The binder covers a mixed surface on the bacterial UPF0225 protein KUTG_07430: aromatic side chains from a helix, the neighbouring strands, and a long loop carrying both nonpolar and charged residues. It is a nanobody, numbered sequentially along its chain rather than by an antibody scheme.

Target sequence: MPEAGPTSTATMWPMTCPCGLGGRYEDCCGRFHQGGNAPTAELLMRSRYAAFAVGDRAYLLRTWHSTTKPRRLTLDDTEWTGLSIVDRDKGGLFDKEGVVEFDAHYTGGSLHERSRFVRENGKWVYLDAV

Starting nanobody: EVQLVESGGGLVQAGGSLRLSCAASGFTGRIPNYDWYRQAPGKQRVVVASIGGAMFKDYSNSVKGRFTISRDNAKNTVYLQMNSLKPEDTAVYYCAAYPLESVYDDLLDYWGQGTQVTVSS

The two are predicted to dock like this:
């Protein structure tokens, strides 16, 4: 069980991971949320999208660059309905930086962003939007 | 030059709603983080909501569940939907934008002129 008891953040997760790669959550982004590191910028982006969808604030803060990390993160009740990767620039296994362009869909609209990712202490983190 | 222009304020009865807009122009390159602040009479200006990249949003405890911040990147506009308004929400509301590398939340580069929100009891 990911959390203790019925009074914690532990919940029954959806069968399909929100990130859109088509796996069960626990075998997909759930592995990163439980302590693993995403090996590429695109996987980091997908895992952060999944974290917003399932309410995992700790993962979002852990994967934020130290100079752009918000002091406090509150997740609202936005209903995220899908993620489309539009473009990528670098961000591979051996790169030190990368850009992922995406559309994040929600009930009532969508959000478009080009996100920069870099390595901090050897791990991919979100830097900012461009 | 960078400009932030707020609109949408006004007088509303308790329990009502208002939608504030902040139209931004003049930014190049990076998309900044935006804050909505408010300043009640005789009080310090305090942040009530923030929005940034990577779907980042944050709210003060006093507005959580009642206010929703959003943005339209194509229009360079940030919105604050304020529902279930209370008399204590009465304040001048300011939109602010700052560079992402800023470590001082209260030392923002750009501010709008503010828009008055008055909630009658």
């Amino acid at each position: 069980m990911p959390e203790a008891g019925p009074t914690s953040t532990a919940t029954m997760w959806p069968m399909t991971c929100p990130c859109g790669l088509g796996g069960r959550y626990e075998d997909c982004c759930g592995r990163f949320h439980q302590g693993g590191n995403a090996p590429t910028a695109e996987l980091l982006m997908r895992s952060r999208y999944a974290a917003f969808a399932v309410g995992d604030r700790a993962y979002l803060l852990r994967t934020w660059h130290s100079t752009t990390k918000p002091r406090r993160l509150t997740l609202d009740d936005t209903e995220w309905t899908g993620l489309s990767i539009v473009d990528r620039d670098k961000g591979g296994l051996f790169d030190k930086e990368g850009v992922v362009e995406f559309d994040a869909h929600y009930t009532g609209g969508s959000l478009h962003e080009r996100s920069r990712f870099v390595r901090e202490n050897g791990k991919w983190v979100y830097l900012d939007a461009v | 030059e960078v400009q932030l222009v707020e609109s949408g304020g006004g007088l509303v009865q308790a329990g009502g709603s208002l939608r504030l807009s902040c139209a931004a122009s003049g930014f190049t390159g990076r998309i900044p983080n935006y804050d909505w602040y408010r300043q009640a009479p005789g009080k310090q200006r305090v942040v009530v909501a923030s929005i940034g990249g990577a779907m980042f949003k944050d709210y003060s405890n006093s507005v959580k569940g009642r206010f929703t911040i959003s943005r339209d990147n194509a229009k360079n506009t940030v919105y604050l939907q304020m529902n279930s308004l209370k008399p204590e929400d009465t304040a001048v509301y300011y939109c602010a934008a700052y560079p992402l590398e800023s470590v001082y939340d209260d030392l923002l580069d750009y501010w709008g002129q503010g828009t008055q929100v008055t909630v009658s009891s």

Every structure described here, like every gain or loss, is a computational estimate rather than a measurement. Each mutant is made from the baseline, meaning the best design so far, and compared with it.

## Mutant 1: R30S and N33P

Both mutations lie in CDR1. R30 forms a salt bridge with target D128 but sits near the positive target R116, while N33 has no stable contact. The mutant scores below the baseline. It cannot be placed reliably on the target, and the two effects cannot be separated here.

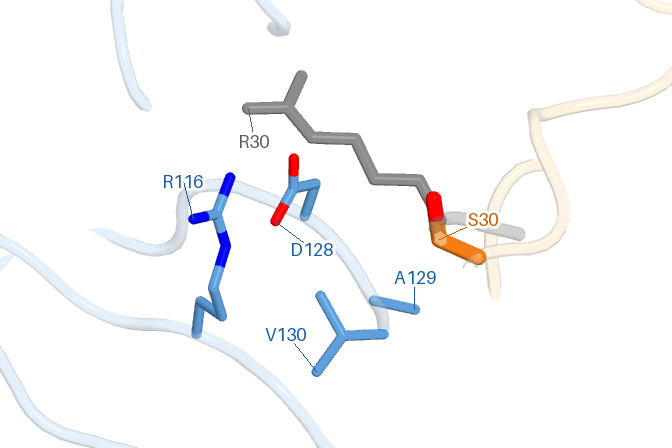
R30S overlaid on the earlier pose near target R116 and D128, with the old side chain gray, the new one orange and the target blue. Throughout, dashed lines are the polar contacts of just the one model drawn; the text counts only contacts that most of the models share.

## Mutant 2: F56M and K57Y

In CDR2, F56 rests against target W64, P70 and L73, and K57 pairs with target D76. This mutant is inferior by the score, and its placement is uncertain. Losing the ring, the salt bridge or both may be responsible.

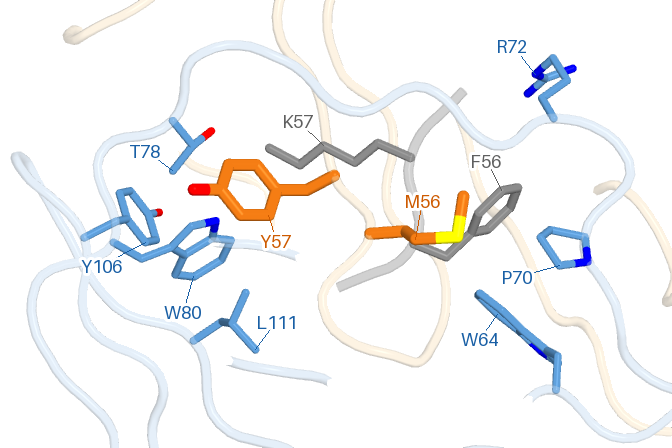
F56M and K57Y near target W64, P70, R72 and W80.

## Mutant 3: G53F and Y59H

G53 in CDR2 grazes target W64, E113, Y126 and A129. Y59 lies against target T74 and D76, hydrogen bonding to the latter. Changing both scores below the baseline, with no dependable pose. A phenyl ring may not fit where glycine sits, though Y59H could also contribute.

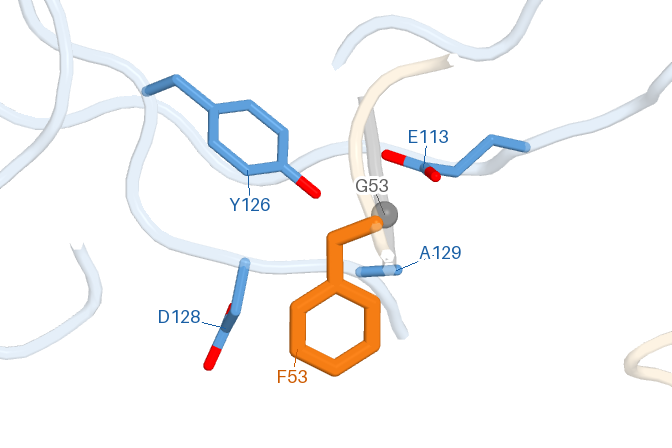
G53F among target E113, Y126, D128 and A129.

## Mutant 4: N33P

Only N33, which lacks a steady partner, changes in CDR1. The result is inferior by the score, so the starting design remains the baseline. With the pose unresolved, contacts offer no explanation, but proline alone could account for the decline in mutant 1.

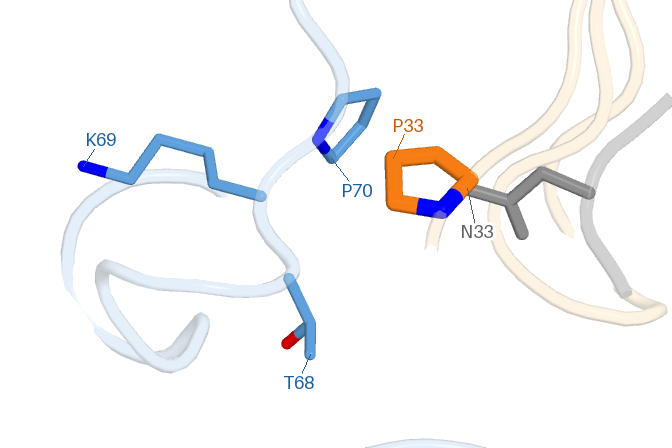
N33P beside target T68, K69 and P70.

## Mutant 5: N33P and G52A

The proline now comes with an alanine in CDR2, and neither original residue holds a steady contact. The pair scores above the baseline and is carried forward.

In a shifted pose, P33 meets target T68 and P70, and A52 meets target W64 and P70. The binder's G29 backbone hydrogen bonds to target R116. Its R30 trades target R116 and D128 for T67 and L127, and its I31 loses a backbone bond to target A129. Comparison with mutant 4 shows that G52A helps when proline is present, perhaps because both compact, nonpolar side chains settle around target P70. Alanine alone is untested.

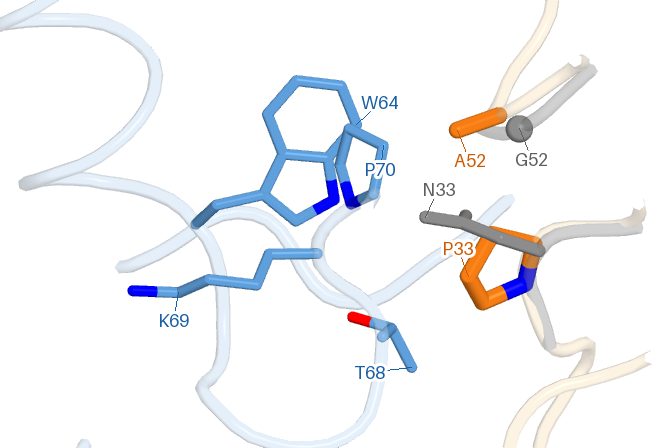
N33P and G52A near target W64, T68 and P70, with the old binder overlaid on the new pose.

## Mutant 6: G29D and R30G

In CDR1, the G29 backbone bonds to target R116, while R30 hydrogen bonds to target T67 and leans on T68 and L127. The mutant scores far below the baseline and has no trustworthy pose. Moving the glycine by one position may alter the backbone shapes this loop prefers.

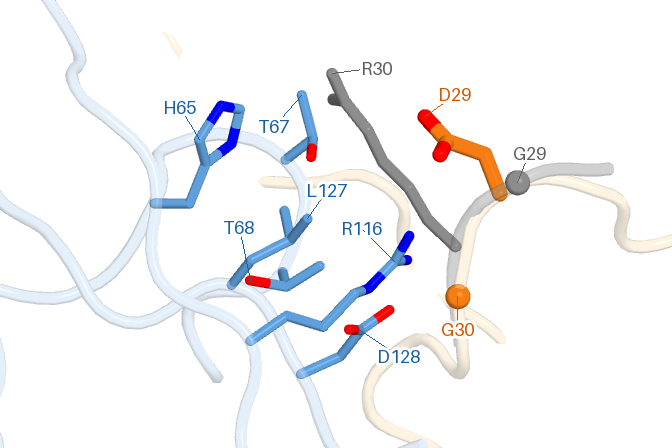
G29D and R30G near target T67, T68, R116 and L127.

## Mutant 7: R30Y and L100T

R30 touches target T67, T68 and L127, whereas L100 in CDR3 only brushes T67. By the score, this combination is inferior. Y30 keeps just target T68, and T100 reaches target R71. The lost L127 contact may matter, but neither mutation is isolated.

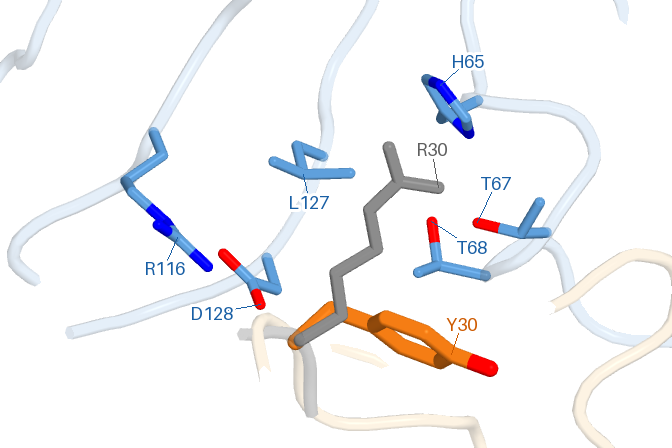
R30Y beside target T67, T68 and L127.

## Mutant 8: L100R and Y104D

Both mutations add charge to CDR3, where L100 skims target T67 and Y104 has no lasting contact. The mutant is superior by the score and becomes the baseline. R100 lies against target T67, despite approaching the like-charged R71, and D104 has no steady partner. Fuller contact with T67 may help, although an indirect effect of D104 is also possible.

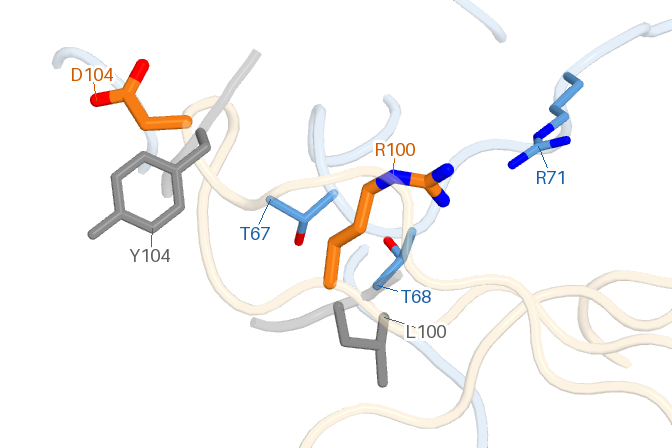
L100R and Y104D with target T67, T68 and R71.

## Mutant 9: R30K and P33N

Lysine keeps the charge of R30, which contacts target T67, T68 and L127. Asparagine returns in place of P33, which rests on target T68 and P70. This CDR1 mutant is far inferior by the score, and no reliable complex emerges. That fits a cooperation between P33 and A52, though R30K could share the blame.

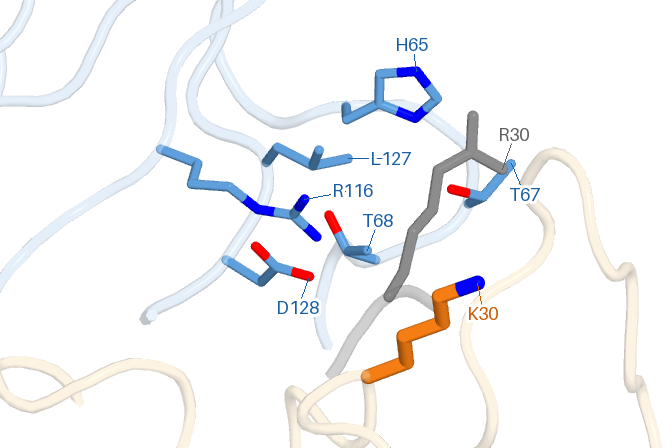
R30K near target T67, T68 and L127.

## Mutant 10: A52W and F56S

These mutations relocate aromatic bulk within CDR2. A52 touches target W64 and P70, and F56 touches those along with target F52 and L73. The mutant scores far below the baseline.

W52 retains only target P70, and S56 only W64. The pose moves, bringing binder R30 back near target R116 and binder I31 back onto target A129. Probably tryptophan is too large for its site, serine too small and polar for its own, or both.

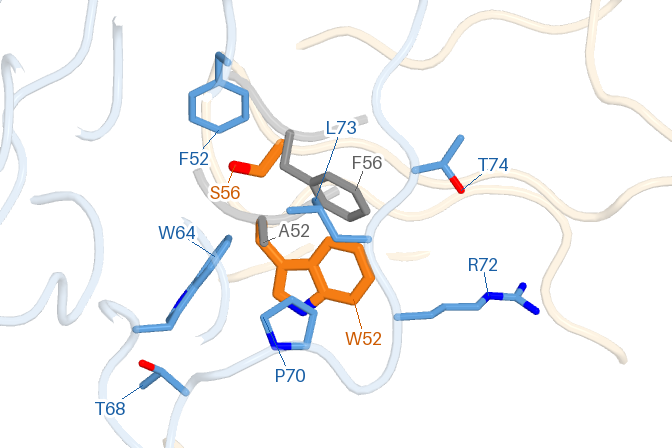
A52W and F56S near target F52, W64, P70 and L73.

## Mutant 11: M55Y and Y98Q

M55 in CDR2 sits in a pocket formed by target Y49, F52, W80, F102 and L111. Y98 in CDR3 lies along target R71. Replacing both is far inferior by the score and leaves the placement unclear. A rigid, hydroxyl-tipped ring may suit the pocket less than flexible methionine, but the loss of Y98 may also count.

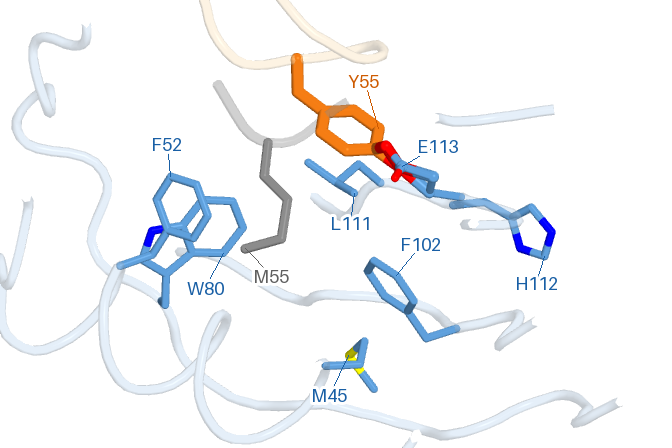
M55Y among target F52, W80, F102 and L111.

## Mutant 12: M55W and F56G

M55 occupies that pocket, and its neighbour F56 covers target F52, W64, P70 and L73. This mutant scores far below the baseline. W55 keeps the pocket contacts and adds target A104, but G56 hardly reaches W64 and L73. Binder D58 gains a hydrogen bond to target T74, while framework N73 loses target V130. Uncovering the nonpolar patch is a plausible cost, and the bulk of W55 may be another.

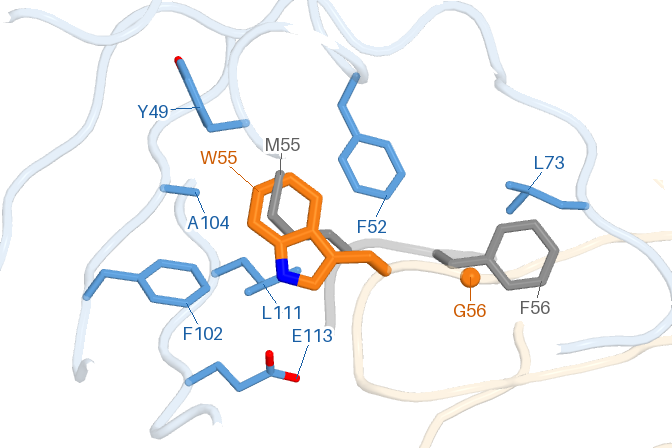
M55W and F56G near target Y49, F52, L73 and A104.

## Mutant 13: D58S

D58 in CDR2 forms a salt bridge with target R72 in the starting design, but in the baseline it merely grazes target T74. The mutant scores above the baseline, and serine is kept.

S58 touches T74 just as lightly. Elsewhere, binder R100 gains a hydrogen bond to the backbone of target S66 and no longer sits close to target R71. Local contacts do not explain the gain, though shedding an unpaired charge at the interface might help.

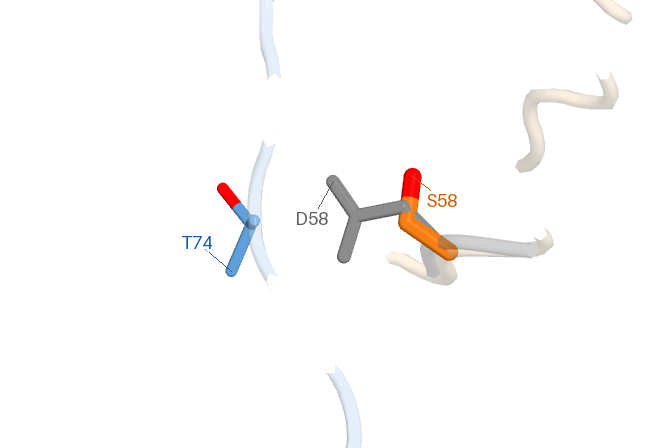
D58S beside target T74.

## Mutant 14: M55W

This time M55 changes alone, amid target Y49, F52, W80, F102 and L111. The mutant is far inferior by the score. W55 gains target A104 but loses W80, binder F56 loses target P70, and binder R100 loses its bond to target S66. Tryptophan is thus costly even with F56 present, probably because its bulk disturbs how CDR2 sits.

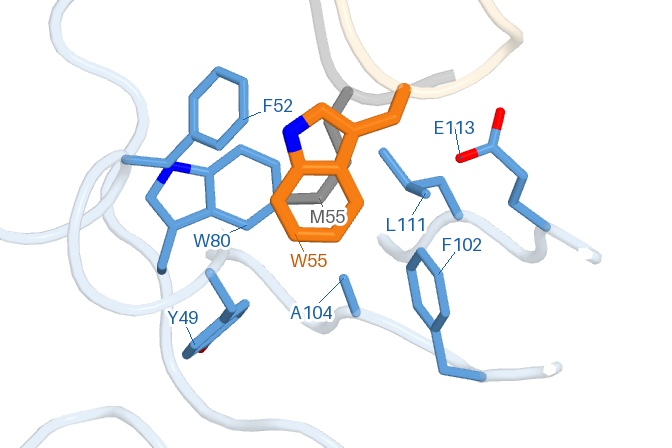
M55W among target Y49, F52, W80, F102 and A104.

## Mutant 15: A52S and F56Y

Each mutation adds a hydroxyl to CDR2. A52 and F56 share target W64 and P70, and F56 also meets target F52 and L73. The pair scores below the baseline. Those contacts all persist, and Y56 even hydrogen bonds to the backbone of target R72 and T74, so contacts alone do not explain the decline. Burying polar groups here may cost more than the new bonds repay.

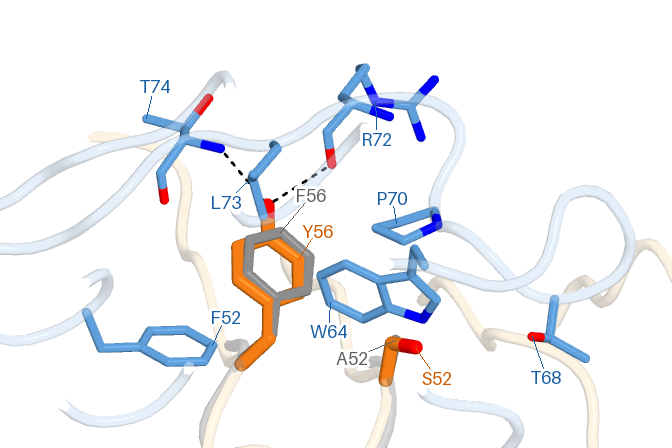
A52S and F56Y near target W64, P70, R72 and T74.

## Mutant 16: R30S and P99G

R30 in CDR1 hydrogen bonds to target T67 and rests on T68 and L127, while P99 in CDR3 has no consistent contact. The mutant scores far above the baseline and replaces it.

S30 keeps only target L127. Binder L107 now reaches target T67, and binder R100 loses its bond to target S66. A shorter residue at 30 may leave room near T67, and glycine may let CDR3 adjust, but neither mutation is tested alone. R30S also appears in mutant 1, whose decline may reflect having P33 without A52.

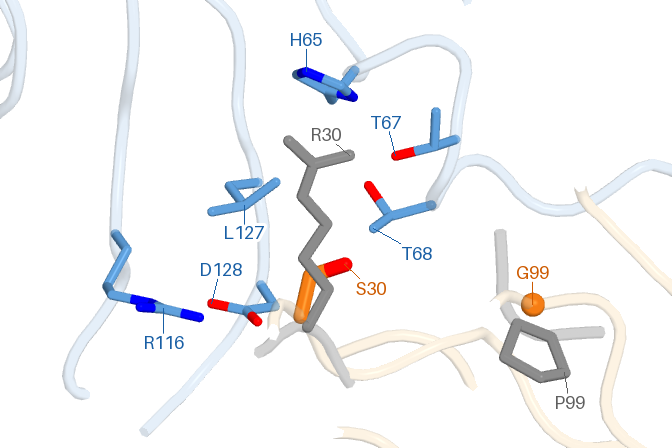
R30S and P99G with target T67, T68 and L127.

## The resulting design

Mutant 16 is the best design overall. It carries R30S, N33P, G52A, D58S, P99G, L100R and Y104D, scores far above the start, and has a confidently predicted interface.

Final sequence: EVQLVESGGGLVQAGGSLRLSCAASGFTGSIPPYDWYRQAPGKQRVVVASIAGAMFKSYSNSVKGRFTISRDNAKNTVYLQMNSLKPEDTAVYYCAAYGRESVDDDLLDYWGQGTQVTVSS

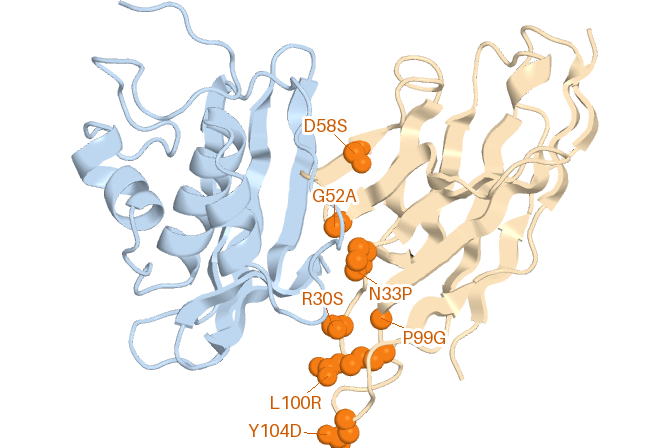
The final complex, with the target pale blue, the binder pale orange and side chains that differ from the start as orange spheres.

## What this target wants

The predictions favor a nonpolar core in CDR2: flexible M55 among target Y49, F52, W80, F102 and L111, and the plain ring of F56 over target F52, W64, P70 and L73. Compact A52 and P33 are favored together, against target P70.

Around this core, the modelled binder uses the backbones of G29, I31 and A54 to hydrogen bond with target R116, D128 and E113 respectively. Binder D35 and Y37 engage target R72, Y98 and D109 engage target R71, and N73 holds target V130, although none of these is tested individually. The predictions also favor serine at 58, S30 together with G99, and R100 together with D104, leaving CDR3 against target T67.

They disfavor tryptophan at 55 and proline at 33 while 52 is still glycine. On the weaker evidence of paired mutations, they also argue against large rings at 52 or 53, tyrosine at 55, aspartate at 29, removing the ring at 56, and adding hydroxyls at 52 and 56.